Client: My target has an exposed phenylalanine on one of its strands, with other aromatic side chains nearby. It is the large ribosomal subunit protein uL18, from candidate phyla bacteria, and the design is a 94-residue minibinder.

Target sequence: MQKKNKKSLNRTLRQARSRAKIFGTTERPRLSVFRSNKFTYVQLIDDSKGHTLAAASTKGEKGKKSDSAKKLGAAIAEKAKKLGVKAAVFNRSFYRYHGRVKAIAEAAREAGLKI

Starting design: SEEELERAMDRVQELIEKAMEAIMDKDPDKVERMLEKIVEVIGPAFLDEIKRLIVDARRVIAAYGDDDESPFFRDLPKKLMNLYENILMSLKAQ

Backbone model:
């Protein structure tokens, strides 16, 4: 059961404000991250058309979450390459740029996606 | 009050996470239950959007749940995250 604290509320408010400024296009879609205790899900979103261009998740994968996050970043970058997408705007949503979120972004960069 | 707002935001976040997990588990009954609990937390302001998402989740999971690459299925997580952000912005405005 998650313990309530002031740090959690401030994090949520900060993410809501940050989300309002991030917009993805066909040429530079938004790389959106969702994270839970069970899995991580990422999407490449073209906000100009309202379409999800690609998605990937760690659902069903075994091993350390950080290793799965690295594989996830590489996987979404490979899907971007198949679509001809060379760059994305990274949207960490309401998460800090740390841990799994950071691992995803770095792995995607290493696989050639400009973030 | 600020404390009540904090509890509401924490509860909504938890319910959104559970709804996303239910989408990935292809469990539309659980999606509905989690989204209905959001209405209990924040009242009816988003009721129409929540009802539409419940209907969409049932229809799309039934029709396309075995095809994660379907654009119709992929739109469910996107719509859920849009709902979540809209709720957070609404709660902050209070």
């Amino acid at each position: 059961m998650q313990k309530k604290n002031k740090k959690s509320l401030n994090r949520t408010l900060r993410q809501a404000r940050s989300r309002a400024k991030i917009f993805g296009t066909t040429e530079r879609p938004r790389l959106s991250v969702f994270r839970s205790n069970k899995f991580t899900y990422v999407q490449l979103i073209d906000d100009s058309k309202g379409h999800t261009l690609a998605a990937a998740s760690t659902k069903g994968e075994k091993g350390k979450k950080s290793d799965s996050a690295k594989k996830l970043g590489a996987a979404i970058a490979e899907k971007a390459k198949k679509l001809g997408v060379k760059a994305a705007v990274f949207n960490r949503s309401f998460y800090r740029y740390h841990g799994r979120v950071k691992a995803i972004a770095e792995a995607a960069r290493e696989a050639g996606l400009k973030i | 009050s600020e404390e009540e707002l904090e509890r509401a935001m924490d509860r909504v976040q938890e319910l959104i996470e559970k709804a996303m997990e239910a989408i990935m588990d292809k469990d539309p009954d659980k999606v509905e239950r989690m989204l209905e609990k959001i209405v209990e937390v924040i009242g009816p302001a988003f009721l129409d959007e929540i009802k539409r998402l419940i209907v969409d989740a049932r229809r799309v999971i039934a029709a396309y749940g075995d095809d994660d690459e379907s654009p119709f299925f992929r739109d469910l997580p996107k719509k859920l995250m849009n709902l979540y952000e809209n709720i957070l912005m609404s709660l902050k405005a209070q």

Consultant: That is the target's F34. The binder meets it with E17 and M20 from helix 1 and M81 from helix 4. Every structure and outcome here comes from a computational prediction, with nothing measured in an experiment. Each step is compared with the working design, meaning the best variant so far.

Client: The first step is E21D. The binder's E21 rests against the target's K38 and F39. Gain, loss, or wash?

Consultant: A predicted loss. The variant has no reliable binding position, so its contacts can't be read. Aspartate keeps the charge but is one carbon shorter, which suggests that reach matters here. E21 stays.

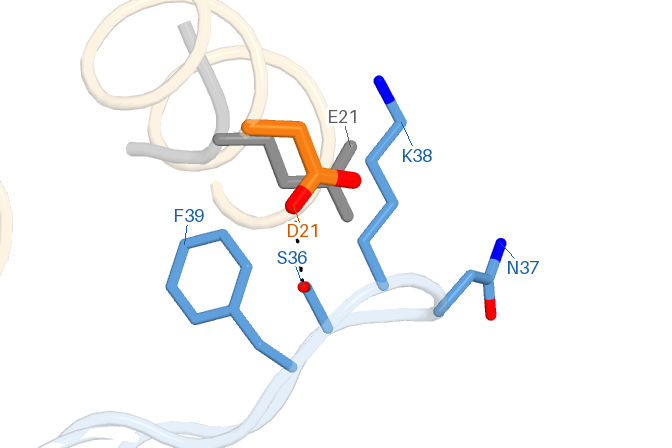
E21D beside target S36, N37, K38 and F39, with the old side chain gray, the new one orange and target residues blue. Here and below, any dashes link polar atoms that lie close in one sampled model; the discussion ignores those that don't recur across predictions.

Client: P77, in helix 4, lies against the target's Y41. How would the binder fare with P77F?

Consultant: Likely worse than the working design. Phenylalanine still meets Y41, but the binder shifts. Its E85 and M89 gain contacts with target R30 and R19, while its D25 loses a salt bridge to K59 and its R74 a hydrogen bond to the L53 backbone. Compact proline probably fits the space better, and it stays.

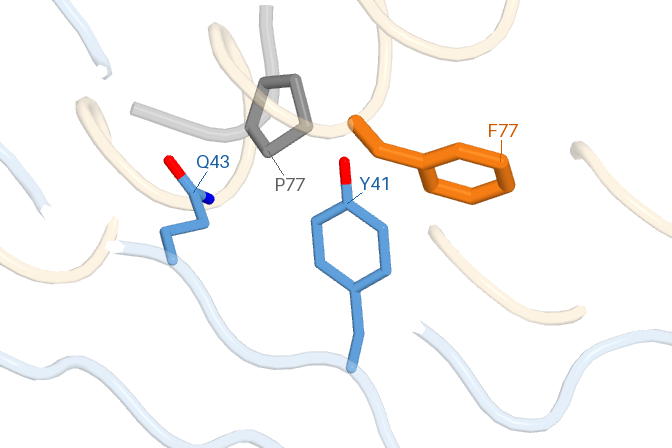
P77F with target Y41 and Q43.

Client: K18, in helix 1, has no lasting contact with the target. Is K18E likely to hurt?

Consultant: No, the predicted interaction stays about the same. Glutamate finds no partner either, which probably explains why reversing the charge matters so little. The mutation isn't carried forward.

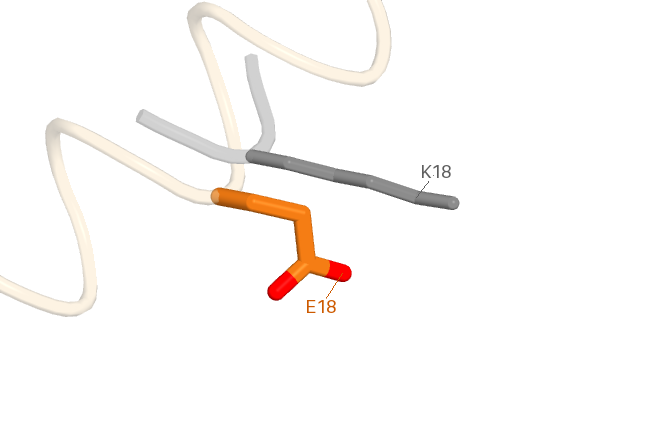
K18E, with no target residue near enough to draw.

Client: The binder's E85, in helix 4, forms a salt bridge with target R19. Would E85Y be a setback?

Consultant: Yes, predicted binding worsens sharply, and no dependable arrangement of the complex emerges. Tyrosine removes the negative charge facing that arginine and adds a bulky ring; either could be responsible. E85 stays.

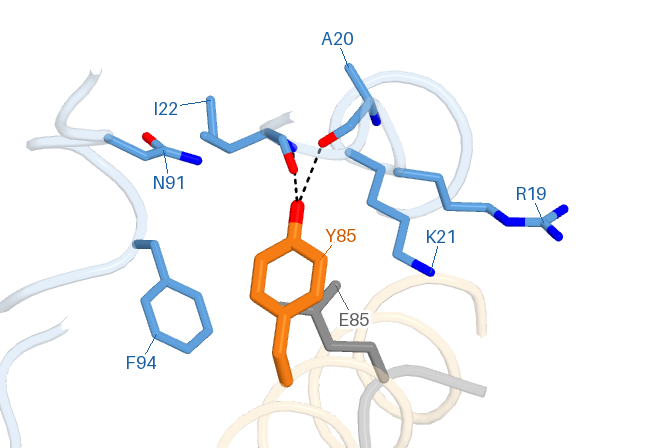
E85Y among target R19, K21, N91 and F94.

Client: D25, in helix 1, pairs its charge with the target's K59. Which word fits binding with D25E: stronger or weaker?

Consultant: Neither; it is predicted to be about equal. The longer glutamate only grazes target K38 and K59, so that salt bridge may contribute little. The working design keeps D25.

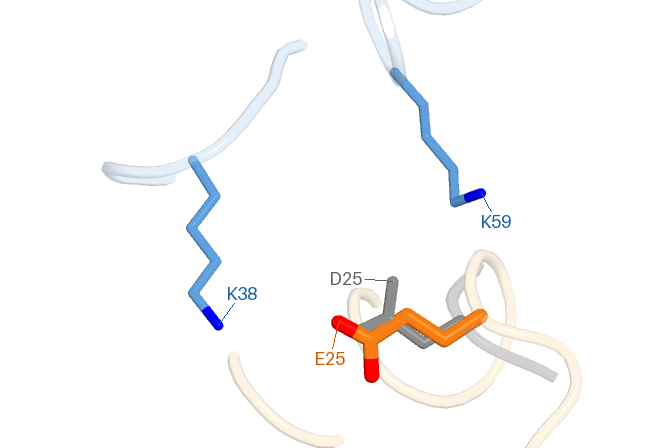
D25E with target K38 and K59.

Client: E69, in a binder loop, makes a salt bridge to target K79. Would E69L bind more weakly than the working design, or more strongly?

Consultant: More weakly, by the prediction. Leucine only brushes target A55 and K79, the binder moves, and its M24 loses contact with K59. A hydrocarbon side chain cannot replace the charge pairing, which is the likely cost. E69 stays.

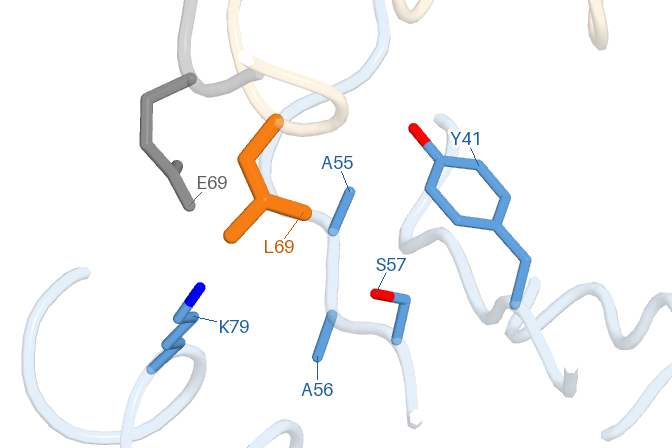
E69L near target Y41, A55 and K79.

Client: Next come D10E and E17R together, both in helix 1. D10 has no steady partner, while E17 lies against target F34. Gain, loss, or wash?

Consultant: A large predicted loss, with no trustworthy placement of the binder. I suspect E17R, since it brings a long, positive side chain to a target already rich in lysine and arginine. The two mutations aren't separated, though, and neither is kept.

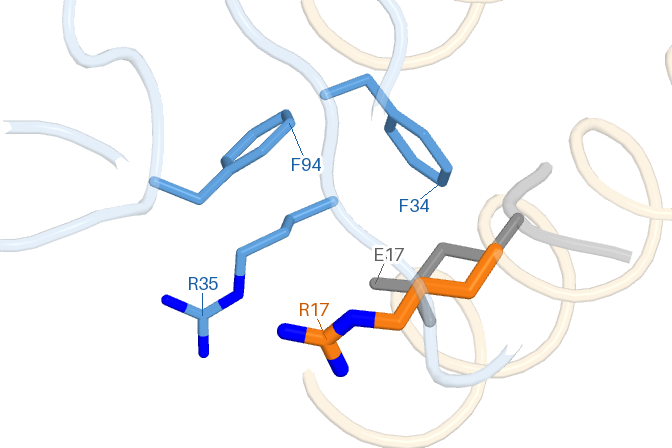
E17R with target F34, R35 and F94.

Client: M24, in helix 1, touches the target's F39, Y41 and K59. How would a binder carrying M24F compare?

Consultant: It is predicted to do better, and it becomes the working design. Phenylalanine meets the same residues, while the binder shifts and its R74 gives up the hydrogen bond to the target's L53 backbone. A flat, rigid ring plausibly fits those aromatic neighbours better than flexible methionine does.

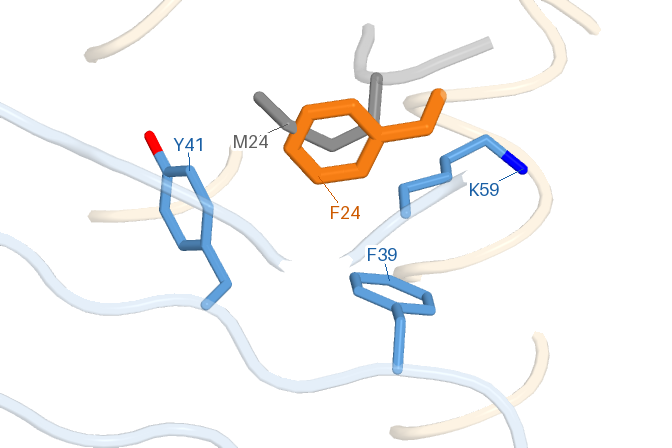
M24F with target F39, Y41 and K59.

Client: In this working design, N86 of helix 4 touches the target's R17 and hydrogen-bonds to it. Is N86R likely to hurt?

Consultant: Yes, it is predicted to hurt. The new arginine holds no steady contact with the target. Losing the hydrogen bond is the likely cause, perhaps along with repulsion from the target's arginine. N86 stays.

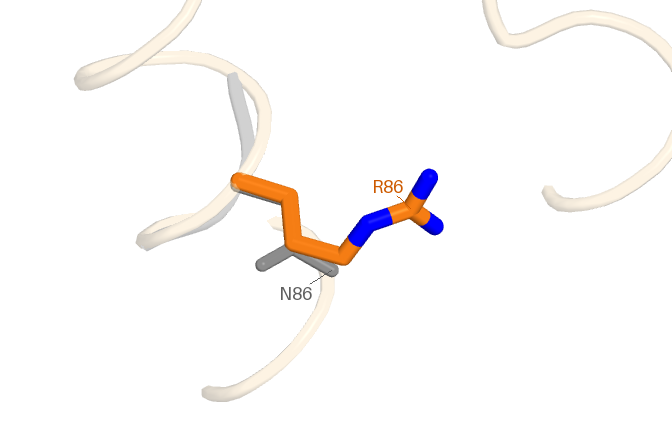
N86R, with the old binder laid onto the new pose and no target residue near enough to draw.

Client: M20, in helix 1, sits against target F34. Would M20D be a move backward?

Consultant: Yes, a long way back in predicted binding. The variant has no convincing bound position. Aspartate puts a short, charged group where methionine covers an aromatic ring, and burying that charge is probably costly. M20 stays.

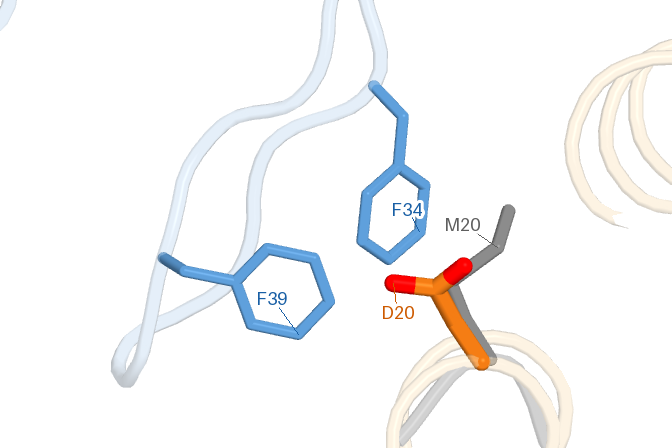
M20D laid onto the earlier design's pose, with target F34 and F39.

Client: A45, in a binder loop, makes no regular contact with the target. Stronger or weaker with A45H?

Consultant: Neither; the predictions are about equal. Histidine doesn't engage the target either, so the position appears tolerant. Elsewhere the binder's R74 gains a hydrogen bond to the target's T52 backbone, without evident benefit. A45H isn't kept.

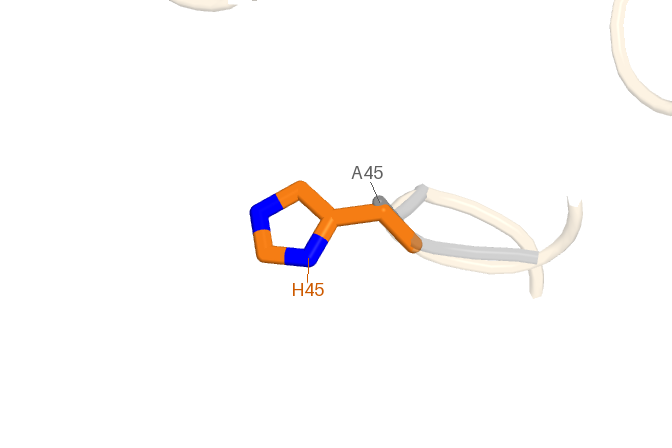
A45H, with the old binder superposed on the new pose and no target residue in drawing range.

Client: Now I16Y with K78R. I16, in helix 1, has no steady target contact. K78, in helix 4, touches target I45 and hydrogen-bonds to the G50 backbone. Would this variant bind more weakly or more strongly?

Consultant: Far more strongly, the prediction says, and both mutations join the working design. Y16 reaches target F34, while R78 keeps the lysine's contacts and adds H51 and T52. The binder also resettles: its R74 gains a backbone hydrogen bond to Q43 and contact with A55, and its M81 meets S32. Both larger side chains plausibly cover more of the target, but this step can't divide the credit.

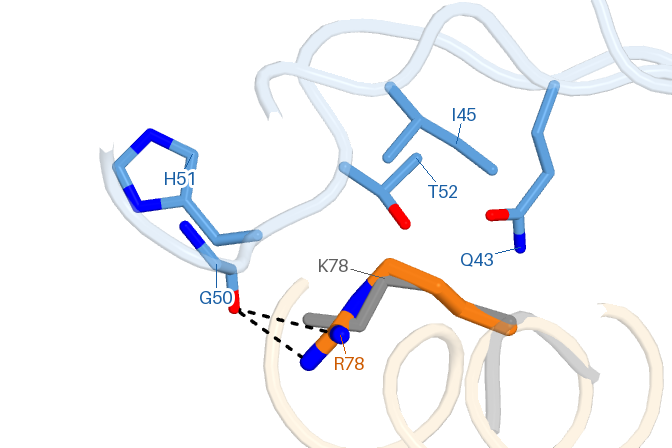
K78R with target Q43, I45, G50, H51 and T52, the old binder laid onto the new pose.

Client: So R74, in helix 4, now bonds through its backbone to target Q43 and leans on T52 and A55. Is R74G a gain, loss, or wash?

Consultant: A large computed loss. Glycine scarcely reaches T52, and the binder shifts. Its F72 and D75 pick up target T52 and its R78 settles against G50, but its E69 loses the K79 salt bridge and its M81 leaves S32 and Y41. Glycine has no side chain and favors helices poorly, so it may unsettle this end of helix 4. R74 stays.

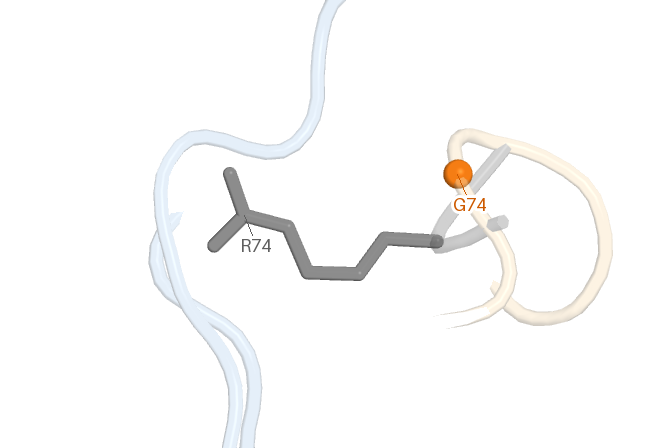
R74G, with the old binder overlaid on the new pose and no target residue close enough to show.

Client: N86R comes up again, but in the present working design the binder's N86 has no steady target contact. How would it fare here?

Consultant: Likely on par with the working design. Arginine again finds no partner and isn't kept. The earlier predicted penalty probably reflects the bond to target R17, which this design doesn't have to lose. The same mutation can matter differently once the binder has moved.

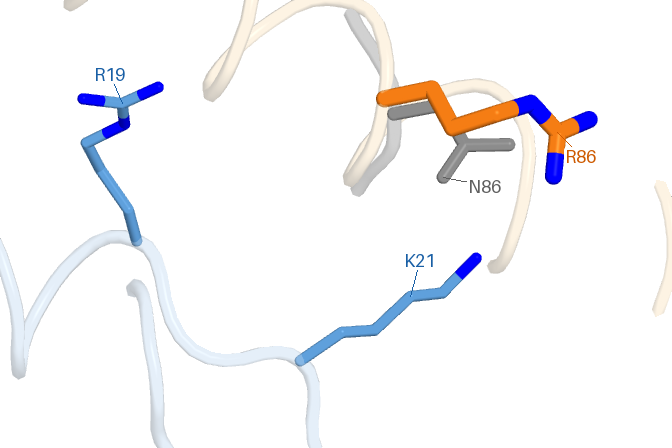
N86R with target R19 and K21.

Client: The binder's Y16 lies against target F34, while A93, in helix 4, has no steady partner. Are Y16A and A93G together likely to hurt?

Consultant: Yes, they are expected to, and neither is kept. A16 only skims F34, and G93 stays unengaged. The binder's R78 gains contact with target G50, but its R74 loses Q43 and A55, and its M81 loses S32. Those lost contacts are the ones that arrive with I16Y and K78R, suggesting the tyrosine helps seat the binder, although A93G could contribute by loosening the helix.

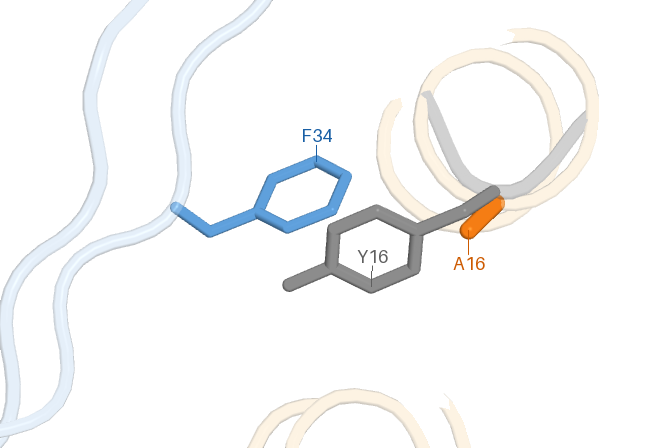
Y16A with target F34, the old binder laid onto the new pose.

Client: The binder's F24 nestles against target F39, Y41 and K59. Would F24H set the design back?

Consultant: Yes, modelled binding worsens. Histidine touches the same residues, and the binder's R74 even gains a hydrogen bond to the target's T52 backbone, so the contacts alone don't explain it. With methionine also ranking below phenylalanine, the patch seems to prefer a large, nonpolar ring. F24 stays.

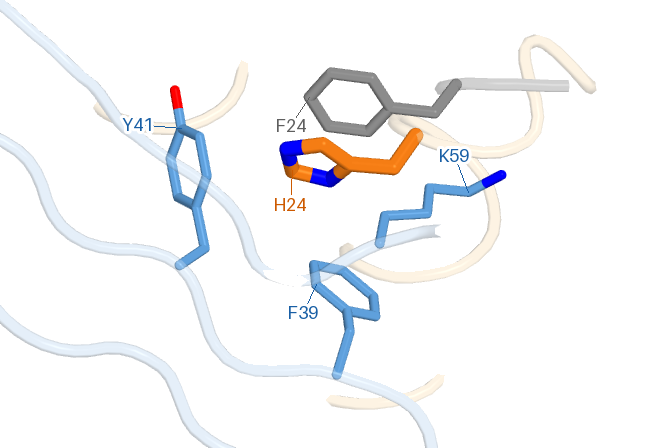
F24H with target F39, Y41 and K59.

Client: Take R74Q with R78K. The binder's R74 has its backbone bond to target Q43 and touches T52 and A55; its R78 touches I45, H51 and T52 and bonds to the G50 backbone. Stronger or weaker?

Consultant: Neither; about equal in the prediction, so both arginines stay. Q74 retains Q43 and T52, K78 retains I45 and G50, and the binder's M81 slips off F34. Unless the mutations offset each other, neither position needs arginine specifically. That hints that Y16 supplies much of the earlier paired gain.

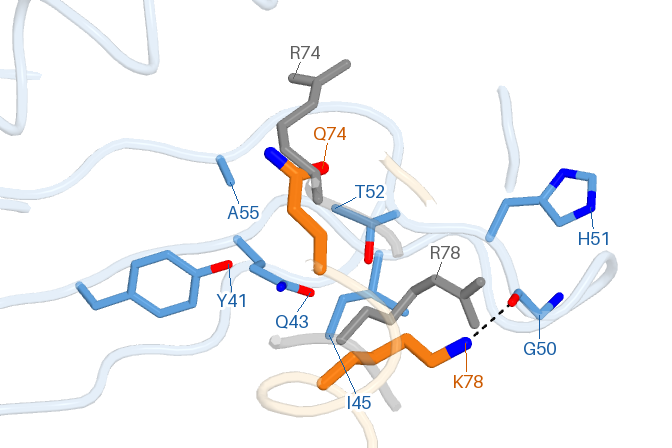
R74Q and R78K with target Q43, I45, G50, H51, T52 and A55.

Client: L88, in helix 4, rests on the target's F94. Would L88M bind more weakly than the working design, or more strongly?

Consultant: More strongly, by the prediction, and it is kept. Methionine still lies against F94, while the binder's E85 gains hydrogen bonds to target N91 and S93 and settles against S93. The unbranched, flexible side chain may adapt to the ring in a way that lets E85 reach those partners.

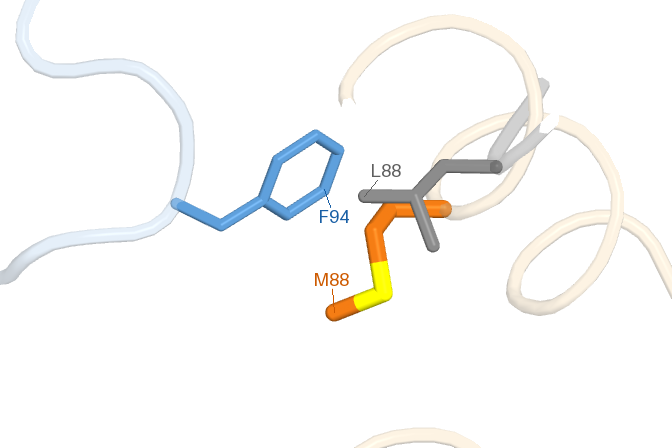
L88M with target F94.

Client: Which design ranks highest overall?

Consultant: The one carrying I16Y, M24F, K78R and L88M. It is predicted to bind far better than the start, and its interface is modelled with confidence.

Final design: SEEELERAMDRVQELYEKAMEAIFDKDPDKVERMLEKIVEVIGPAFLDEIKRLIVDARRVIAAYGDDDESPFFRDLPRKLMNLYENIMMSLKAQ

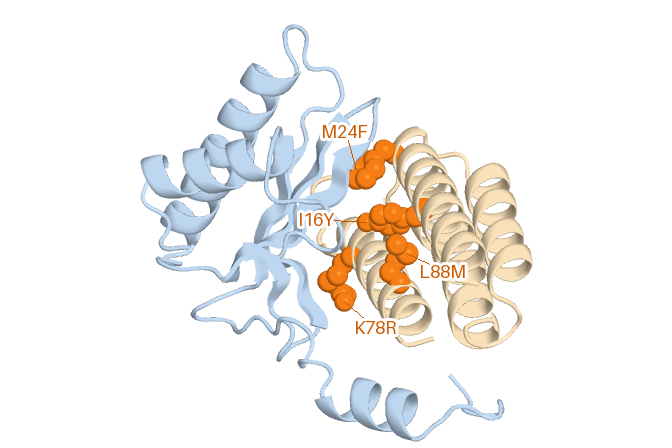
The whole final complex, with the target pale blue, the binder pale orange and side chains that differ from the start as orange spheres.

Client: What does this target want from a binder?

Consultant: The predictions favor covering its exposed aromatic residues with rings and methionines. The binder's Y16, M20 and M81 gather around target F34, its F24 fits against F39 and Y41, and its Y84, M88 and M89 cover F94. Beside target Y41, a compact proline at binder position 77 does better than phenylalanine.

Around those patches, they favor binder glutamates: E21 reaching target S36 and K38, E69 pairing with K79, E85 bonding to N91 and S93, and probably E17 beside F34. Binder positions 74 and 78 suit long, polar side chains lying along the target's strands near T52 and I45. Two arginines serve, and so does glutamine paired with lysine.

On the binder, the predictions argue against aspartate at 20 or 21, histidine at 24, leucine at 69, glycine at 74 and tyrosine at 85. Less certainly, because they come from paired mutations, they also disfavor alanine at 16 and arginine at 17. The mutations at 18 and 45, which lack steady target contacts, make little difference.